Student: The target is an HTH deoR-type domain-containing protein from Dactylosporangium.

Target sequence: MIHELAAQRRQSILELVAQREYATIAEVKAVTGASASTVHRDLAHLAKAGVVRRIRGGVTRAAKPVEAVAELRNRLVSLPRVLDRGDLAAVHRLLTQALLACERLRR

Starting minibinder: DFRRDERRAFRRFKRRVRRADDRRDVRRALRDFGRDLRRLKRRYGDEYLIPILRALYAAGVEAFEKLGDLDVLEEFLEIARRLFR

Co-folded model of the target and the binder:
Amino acid sequence: MIHELAAQRRQSILELVAQREYATIAEVKAVTGASASTVHRDLAHLAKAGVVRRIRGGVTRAAKPVEAVAELRNRLVSLPRVLDRGDLAAVHRLLTQALLACERLRR
Amino acid sequence: DFRRDERRAFRRFKRRVRRADDRRDVRRALRDFGRDLRRLKRRYGDEYLIPILRALYAAGVEAFEKLGDLDVLEEFLEIARRLFR
């Protein structure tokens, strides 16, 4: 019962943020009917899950997964060395693989 | 010459990224720089593809530092792929 109410409350937060790019703490309190401490706990939970981003005074939609973008960028870290070797076939393969990874992340 | 033309294009790109307000501006700056690099490839020939790709990589680093997301990264990769044409 209590866990179910928390899930419903968090879903309301997600819907609010999905409709708007940004929501204040006051707006989240109004939508949920929850105390400030409960709202902060909920936002911490959702931020840890990567579905929202906490900002000064409120909350915004999560951008695309930061870790996935960083991982994809890391695959490209070797590109300067491959270029220095003049290995254009390896450059083409690396870029092709990176584009395929990008497409999978887009869904 | 190639080196001078490339430096001029990259300076313009850096100014536009510095002034960018959002990912749309960053993507546009990358796209325009990509067009500049394609012009350099046409003018100076395919033997300059390596230096052109190095310039594009440096631009990608600048763009990602400004606003690192999948849209910016994908734009960079598409520009790079088209240079192989």

Every effect on binding here is a prediction, drawn from structures that are themselves computed rather than measured.

Suppose the binder takes glutamate 74 to asparagine and leucine 77 to valine. What happens?

Tutor: Predicted binding weakens, so the starting design remains our reference, the best so far. In its fourth helix, Glu74 forms a salt bridge with target Arg106, and Leu77 rests against target Leu76, Ala98 and Leu99. The candidate shortens both side chains and cannot be placed reliably, leaving each mutation's share unclear.

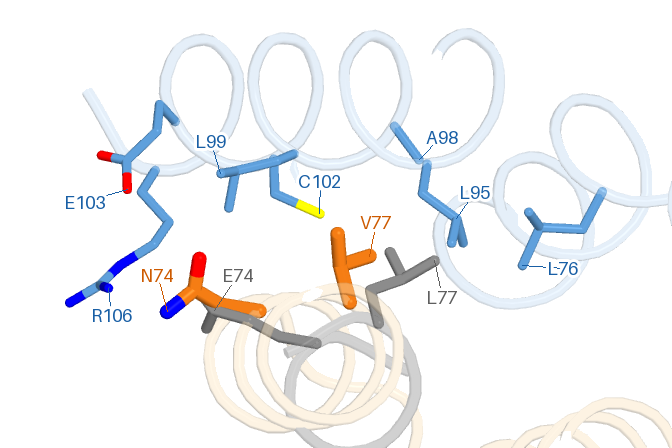
Leucine 77 to valine and glutamate 74 to asparagine, old side chains gray and new orange, with target residues including Leu76, Leu99 and Arg106 in blue. Dashes in these pictures mark polar contacts in a single prediction; only those that persist from model to model count as bonds in the text.

Student: Does leucine 77 to glutamate, with phenylalanine 84 to isoleucine, leave binding unchanged?

Tutor: No, computed binding goes down, and the pose becomes uncertain. Binder Phe84 originally covers target Leu88, Val91, His92 and Leu95. Isoleucine may cover less, while Glu77 would bring charge into a nonpolar patch. Either could hurt.

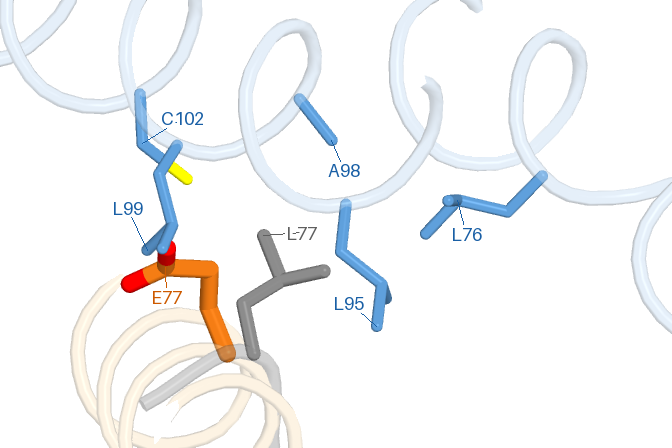
Leucine 77 to glutamate, overlaid on the reference pose near target Leu76, Ala98 and Leu99.

Student: Does alanine 80 to valine compromise recognition of the target?

Tutor: Yes, modeled recognition suffers. Ala80, in the binder's fourth helix, lies against target Leu95. A branched side chain may crowd that spot, though there is no dependable pose to confirm it.

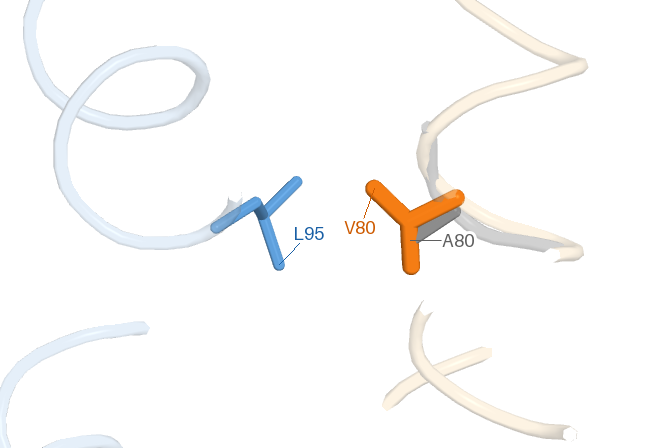
Alanine 80 to valine, overlaid on the reference pose beside target Leu95.

Student: Is it true that isoleucine 52 to phenylalanine plus tyrosine 57 to glutamine leaves binding unaffected?

Tutor: No, binding is expected to drop. In the binder's third helix, Ile52 makes no consistent contact, while Tyr57 leans on target Leu79 and Pro80. Losing that ring may matter, but the placement is uncertain and neither mutation is isolated.

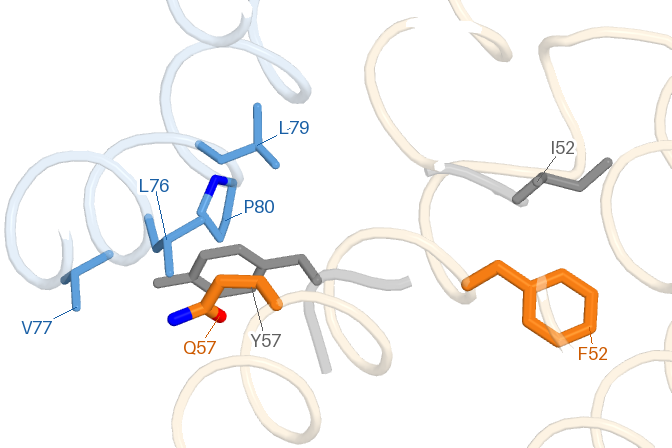
Tyrosine 57 to glutamine and isoleucine 52 to phenylalanine, with target Leu79 and Pro80.

Student: Following tyrosine 57 to histidine and aspartate 69 to serine, how does the candidate compare with the reference?

Tutor: It is predicted to bind comparably, and the reference stays. His57 keeps the contacts with target Leu79 and Pro80, suggesting that a smaller ring suffices. Binder loop position 69 loses a glancing touch on target Val69, while binder Phe76 picks up target Leu76.

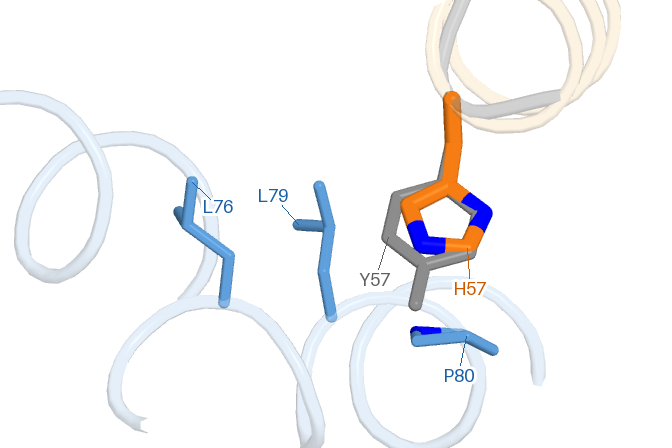
Tyrosine 57 to histidine near target Leu79 and Pro80, with the old binder overlaid on the new pose.

Student: Is leucine 70 to glycine likely to be harmful?

Tutor: Yes, the prediction is weaker binding. Binder Leu70 nestles among target Lys64, Cys102, Leu105 and Arg106. Glycine removes that side chain and may loosen the fourth helix, which could explain why no clear pose emerges.

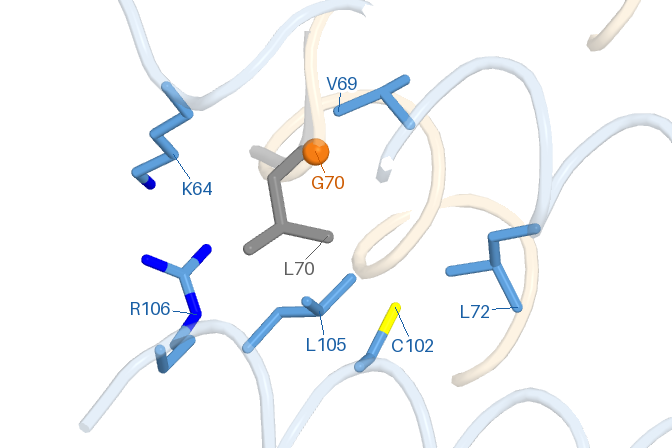
Leucine 70 to glycine, overlaid on the reference pose near target Lys64, Cys102, Leu105 and Arg106.

Student: Suppose the mutation is arginine 54 to glutamate. What happens to binding?

Tutor: It is expected to weaken. Arg54, in the binder's third helix, forms a salt bridge with target Asp84. Glutamate would plausibly turn attraction into repulsion, although the candidate's position is unresolved.

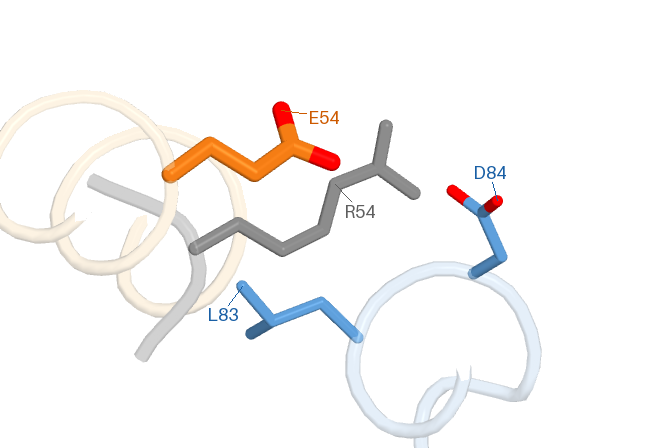
Arginine 54 to glutamate, with target Leu83 and Asp84.

Student: Do tyrosine 57 to phenylalanine and leucine 70 to aspartate leave binding unchanged?

Tutor: No, predicted binding falls, with no trustworthy pose. Phenylalanine preserves a ring for target Leu79 and Pro80, whereas aspartate gives up nonpolar bulk beside target Cys102 and Leu105. The glycine result makes position 70 the likelier cause.

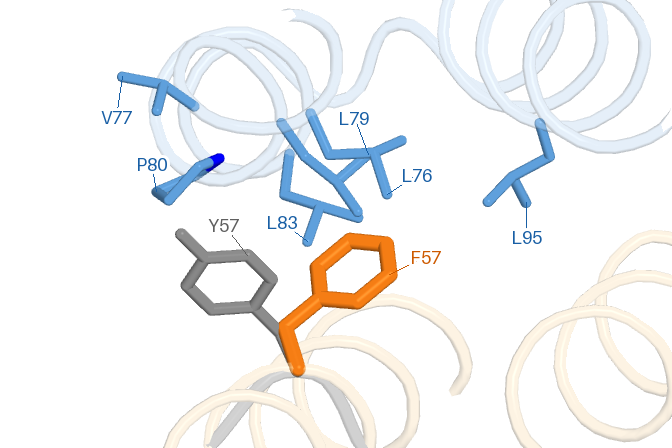
Tyrosine 57 to phenylalanine, overlaid on the reference pose near target Leu79 and Pro80.

Student: Does aspartate 71 to threonine compromise recognition?

Tutor: Yes, computed recognition is poorer. Binder Asp71 pairs with target Arg106, and neutral threonine cannot replace that salt bridge. This may be why the candidate finds no convincing placement.

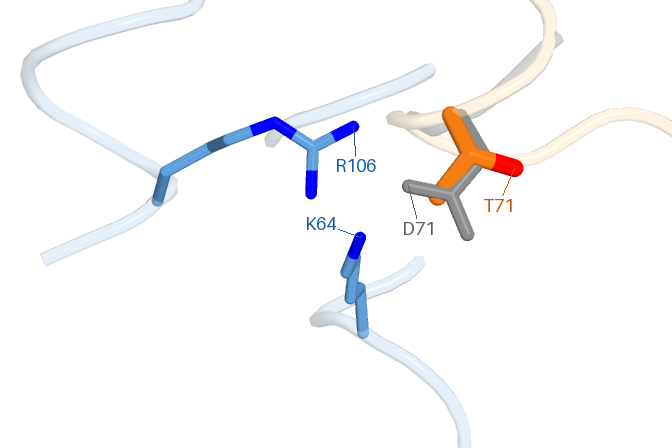
Aspartate 71 to threonine, overlaid on the reference pose near target Lys64 and Arg106.

Student: Is it true that tyrosine 57 to valine with glutamate 74 to aspartate leaves binding unaffected?

Tutor: No, modeled binding drops. Valine removes the ring lying against target Leu79 and Pro80, and aspartate has less reach toward target Arg106. With the pose in doubt, both remain possible explanations.

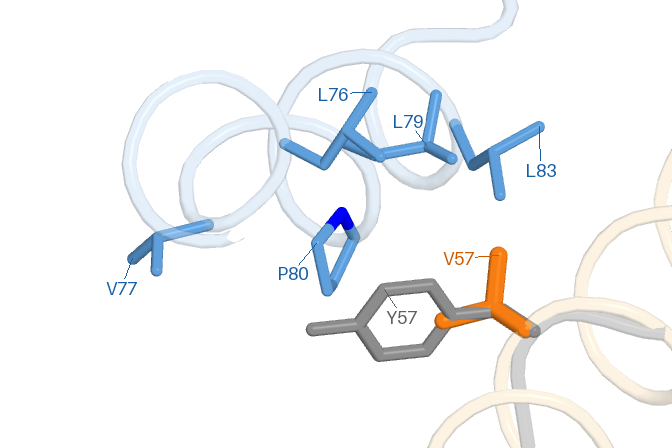
Tyrosine 57 to valine, overlaid on the reference pose near target Leu79 and Pro80.

Student: Following leucine 53 to tyrosine, how does binding compare?

Tutor: It is predicted to be similar, so the reference stands. Binder Leu53 touches target Leu83, whereas tyrosine reaches target Leu88, Val91, His92 and Leu95, hydrogen bonding to the histidine. Binder Phe84 meanwhile loses target Leu88 and Val91, so gains and losses may cancel.

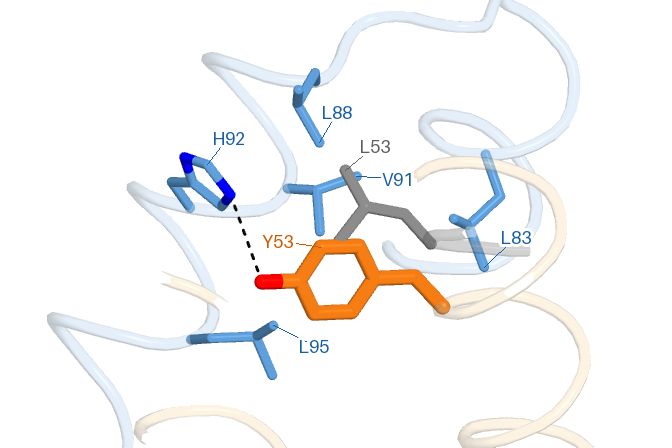
Leucine 53 to tyrosine, with target Leu83, Leu88, Val91, His92 and Leu95.

Student: Is glutamate 65 to arginine, together with leucine 77 to valine, likely to be harmful?

Tutor: Yes, binding is expected to suffer, and no reliable pose appears. Binder Glu65 has no lasting target contact. Both candidates carrying Val77 fare worse, hinting that valine is too short for target Leu76, Ala98 and Leu99, though neither isolates it.

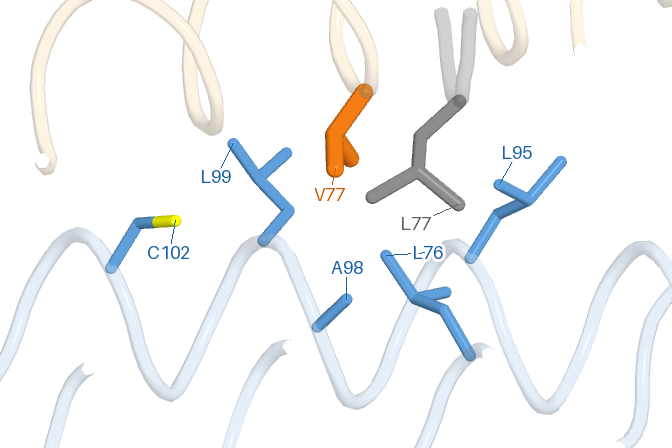
Leucine 77 to valine, with target Leu76, Ala98 and Leu99.

Student: Suppose arginine 54 to lysine and glutamate 74 to tryptophan are introduced. What happens?

Tutor: Predicted binding improves greatly, and this becomes the reference. Lys54 retains the salt bridge to target Asp84 and adds packing against it and target Leu83. Trp74 gives up the salt bridge to target Arg106 but lies against both that arginine and target Cys102, which binder Leu77 now also reaches. The broad ring may more than repay the lost charge pair, but the credit belongs to the mutations jointly.

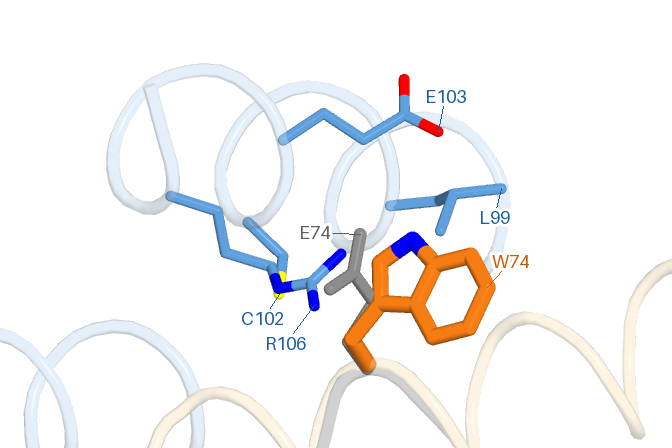
Glutamate 74 to tryptophan near target Cys102 and Arg106, with the old binder overlaid on the new pose.

Student: Does phenylalanine 64 to aspartate leave binding unchanged?

Tutor: No, computed binding goes up, and the mutation joins the reference. Phe64, in the binder's third helix, touches target Val69 and Arg73. Aspartate loses the valine contact but adds a salt bridge to the arginine, probably the source of the gain.

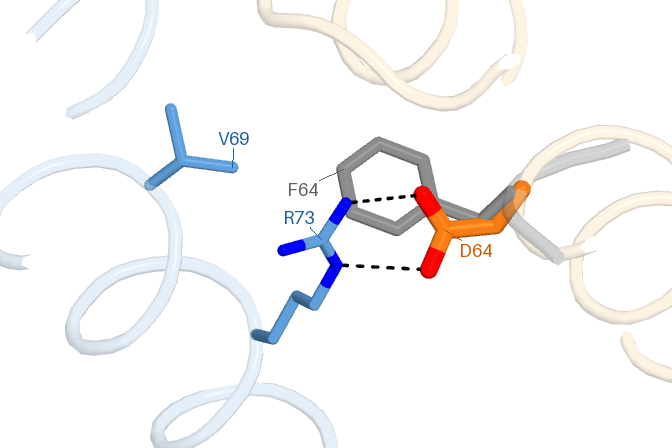
Phenylalanine 64 to aspartate, with target Val69 and Arg73.

Student: Do aspartate 21 to histidine and aspartate 64 to histidine compromise recognition?

Tutor: Yes, severely, according to the prediction. Binder loop position 21 has no stable contact either way. His64 loses both packing and the salt bridge with target Arg73, making it the stronger suspect.

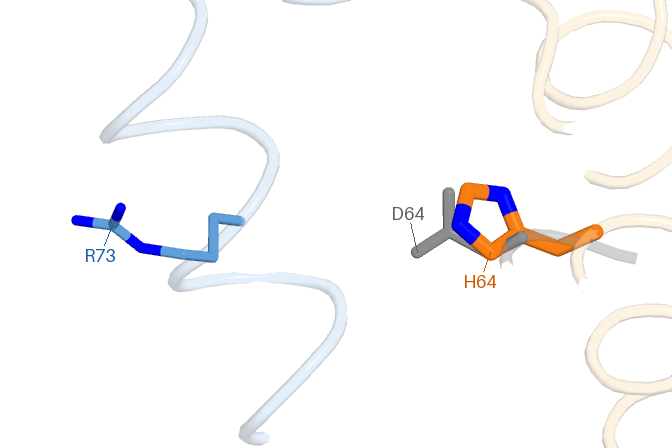
Aspartate 64 to histidine, with target Arg73.

Student: Is it true that tyrosine 57 to histidine plus arginine 81 to leucine leaves binding unaffected?

Tutor: No, modeled binding rises, and both enter the reference. His57 touches target Leu83 as well as Leu79 and Pro80. Where binder Arg81 meets only target Leu99, leucine also meets target His92, Leu95 and Thr96. The earlier His57 candidate changes little, so nonpolar packing at 81 may matter more, though that comparison involves other differences.

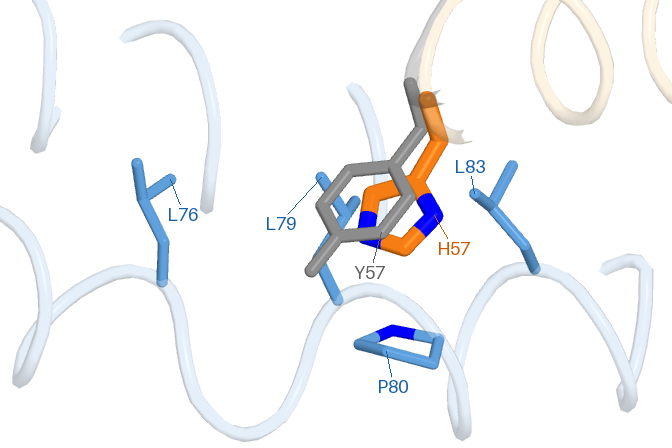
Tyrosine 57 to histidine, with target Leu79, Pro80 and Leu83.

Student: Following aspartate 64 to glutamate and glutamate 78 to aspartate, how does the candidate compare?

Tutor: It is predicted to bind far worse than the reference. Position 64 still pairs with target Arg73, and 78 still only grazes target Leu99. Binder Leu70, Phe76 and Leu77 lose target Ala68, Leu79 and Leu95 respectively, but the contacts do not readily explain so large a drop.

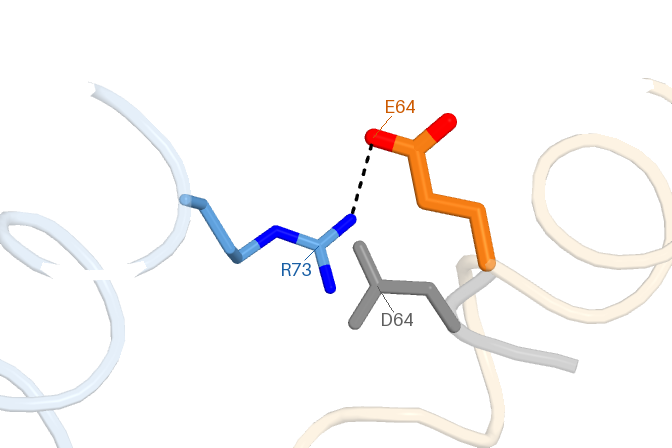
Aspartate 64 to glutamate, with target Arg73.

Student: Is leucine 53 to glutamate likely to be harmful?

Tutor: Yes, the expected loss is large, and the pose becomes unreliable. Binder Leu53 sits against target Leu83. Since tyrosine is tolerated here in the starting design, the trouble is probably charge on a nonpolar surface.

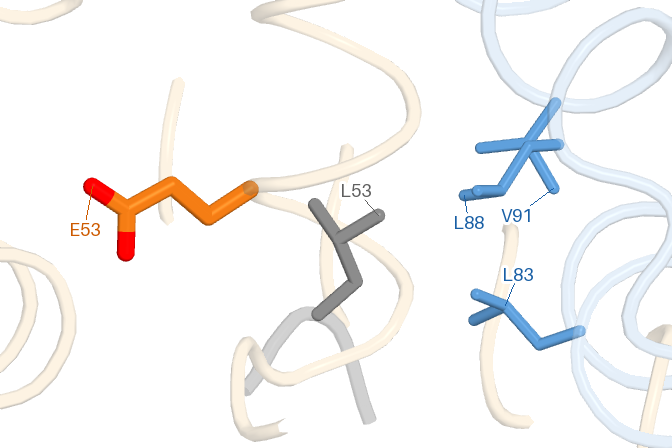
Leucine 53 to glutamate, overlaid on the reference pose near target Leu83, Leu88 and Val91.

Student: Which design is best overall?

Tutor: The one carrying Lys54, His57, Asp64, Trp74 and Leu81. It has a confidently modeled interface and far better predicted binding than the start.

Final sequence: DFRRDERRAFRRFKRRVRRADDRRDVRRALRDFGRDLRRLKRRYGDEYLIPILKALHAAGVEADEKLGDLDVLWEFLEIALRLFR

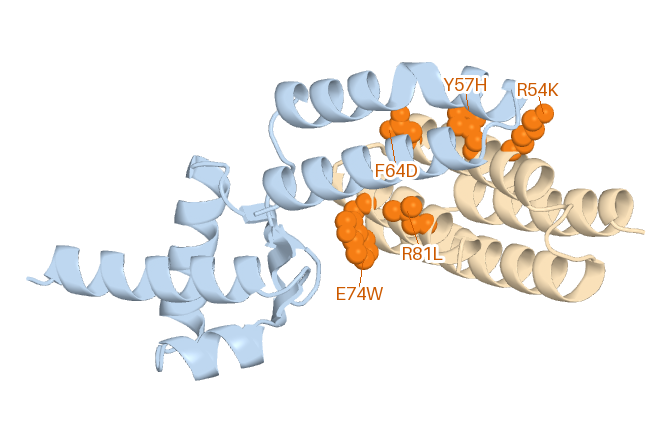
The final complex, target pale blue and binder pale orange, with side chains that differ from the start as orange spheres.

Student: What does this target want from a binder?

Tutor: The predictions favor two helices presenting a largely nonpolar face to the target's leucine-rich surface. On the binder, that means leucine at 53, 70, 77 and 81, a small alanine at 80, and rings at 57, 74 and 84, although several of these preferences rest on paired mutations.

Around that face, they favor complementary charges: binder Lys54 for target Asp84, binder Asp64 for target Arg73, and binder Asp71 for target Arg106. They argue against breaking those pairs, shrinking the leucines, enlarging position 80 or putting acids into the nonpolar face. Even exchanging aspartate and glutamate, at 64 and 78 together, carries a large predicted cost.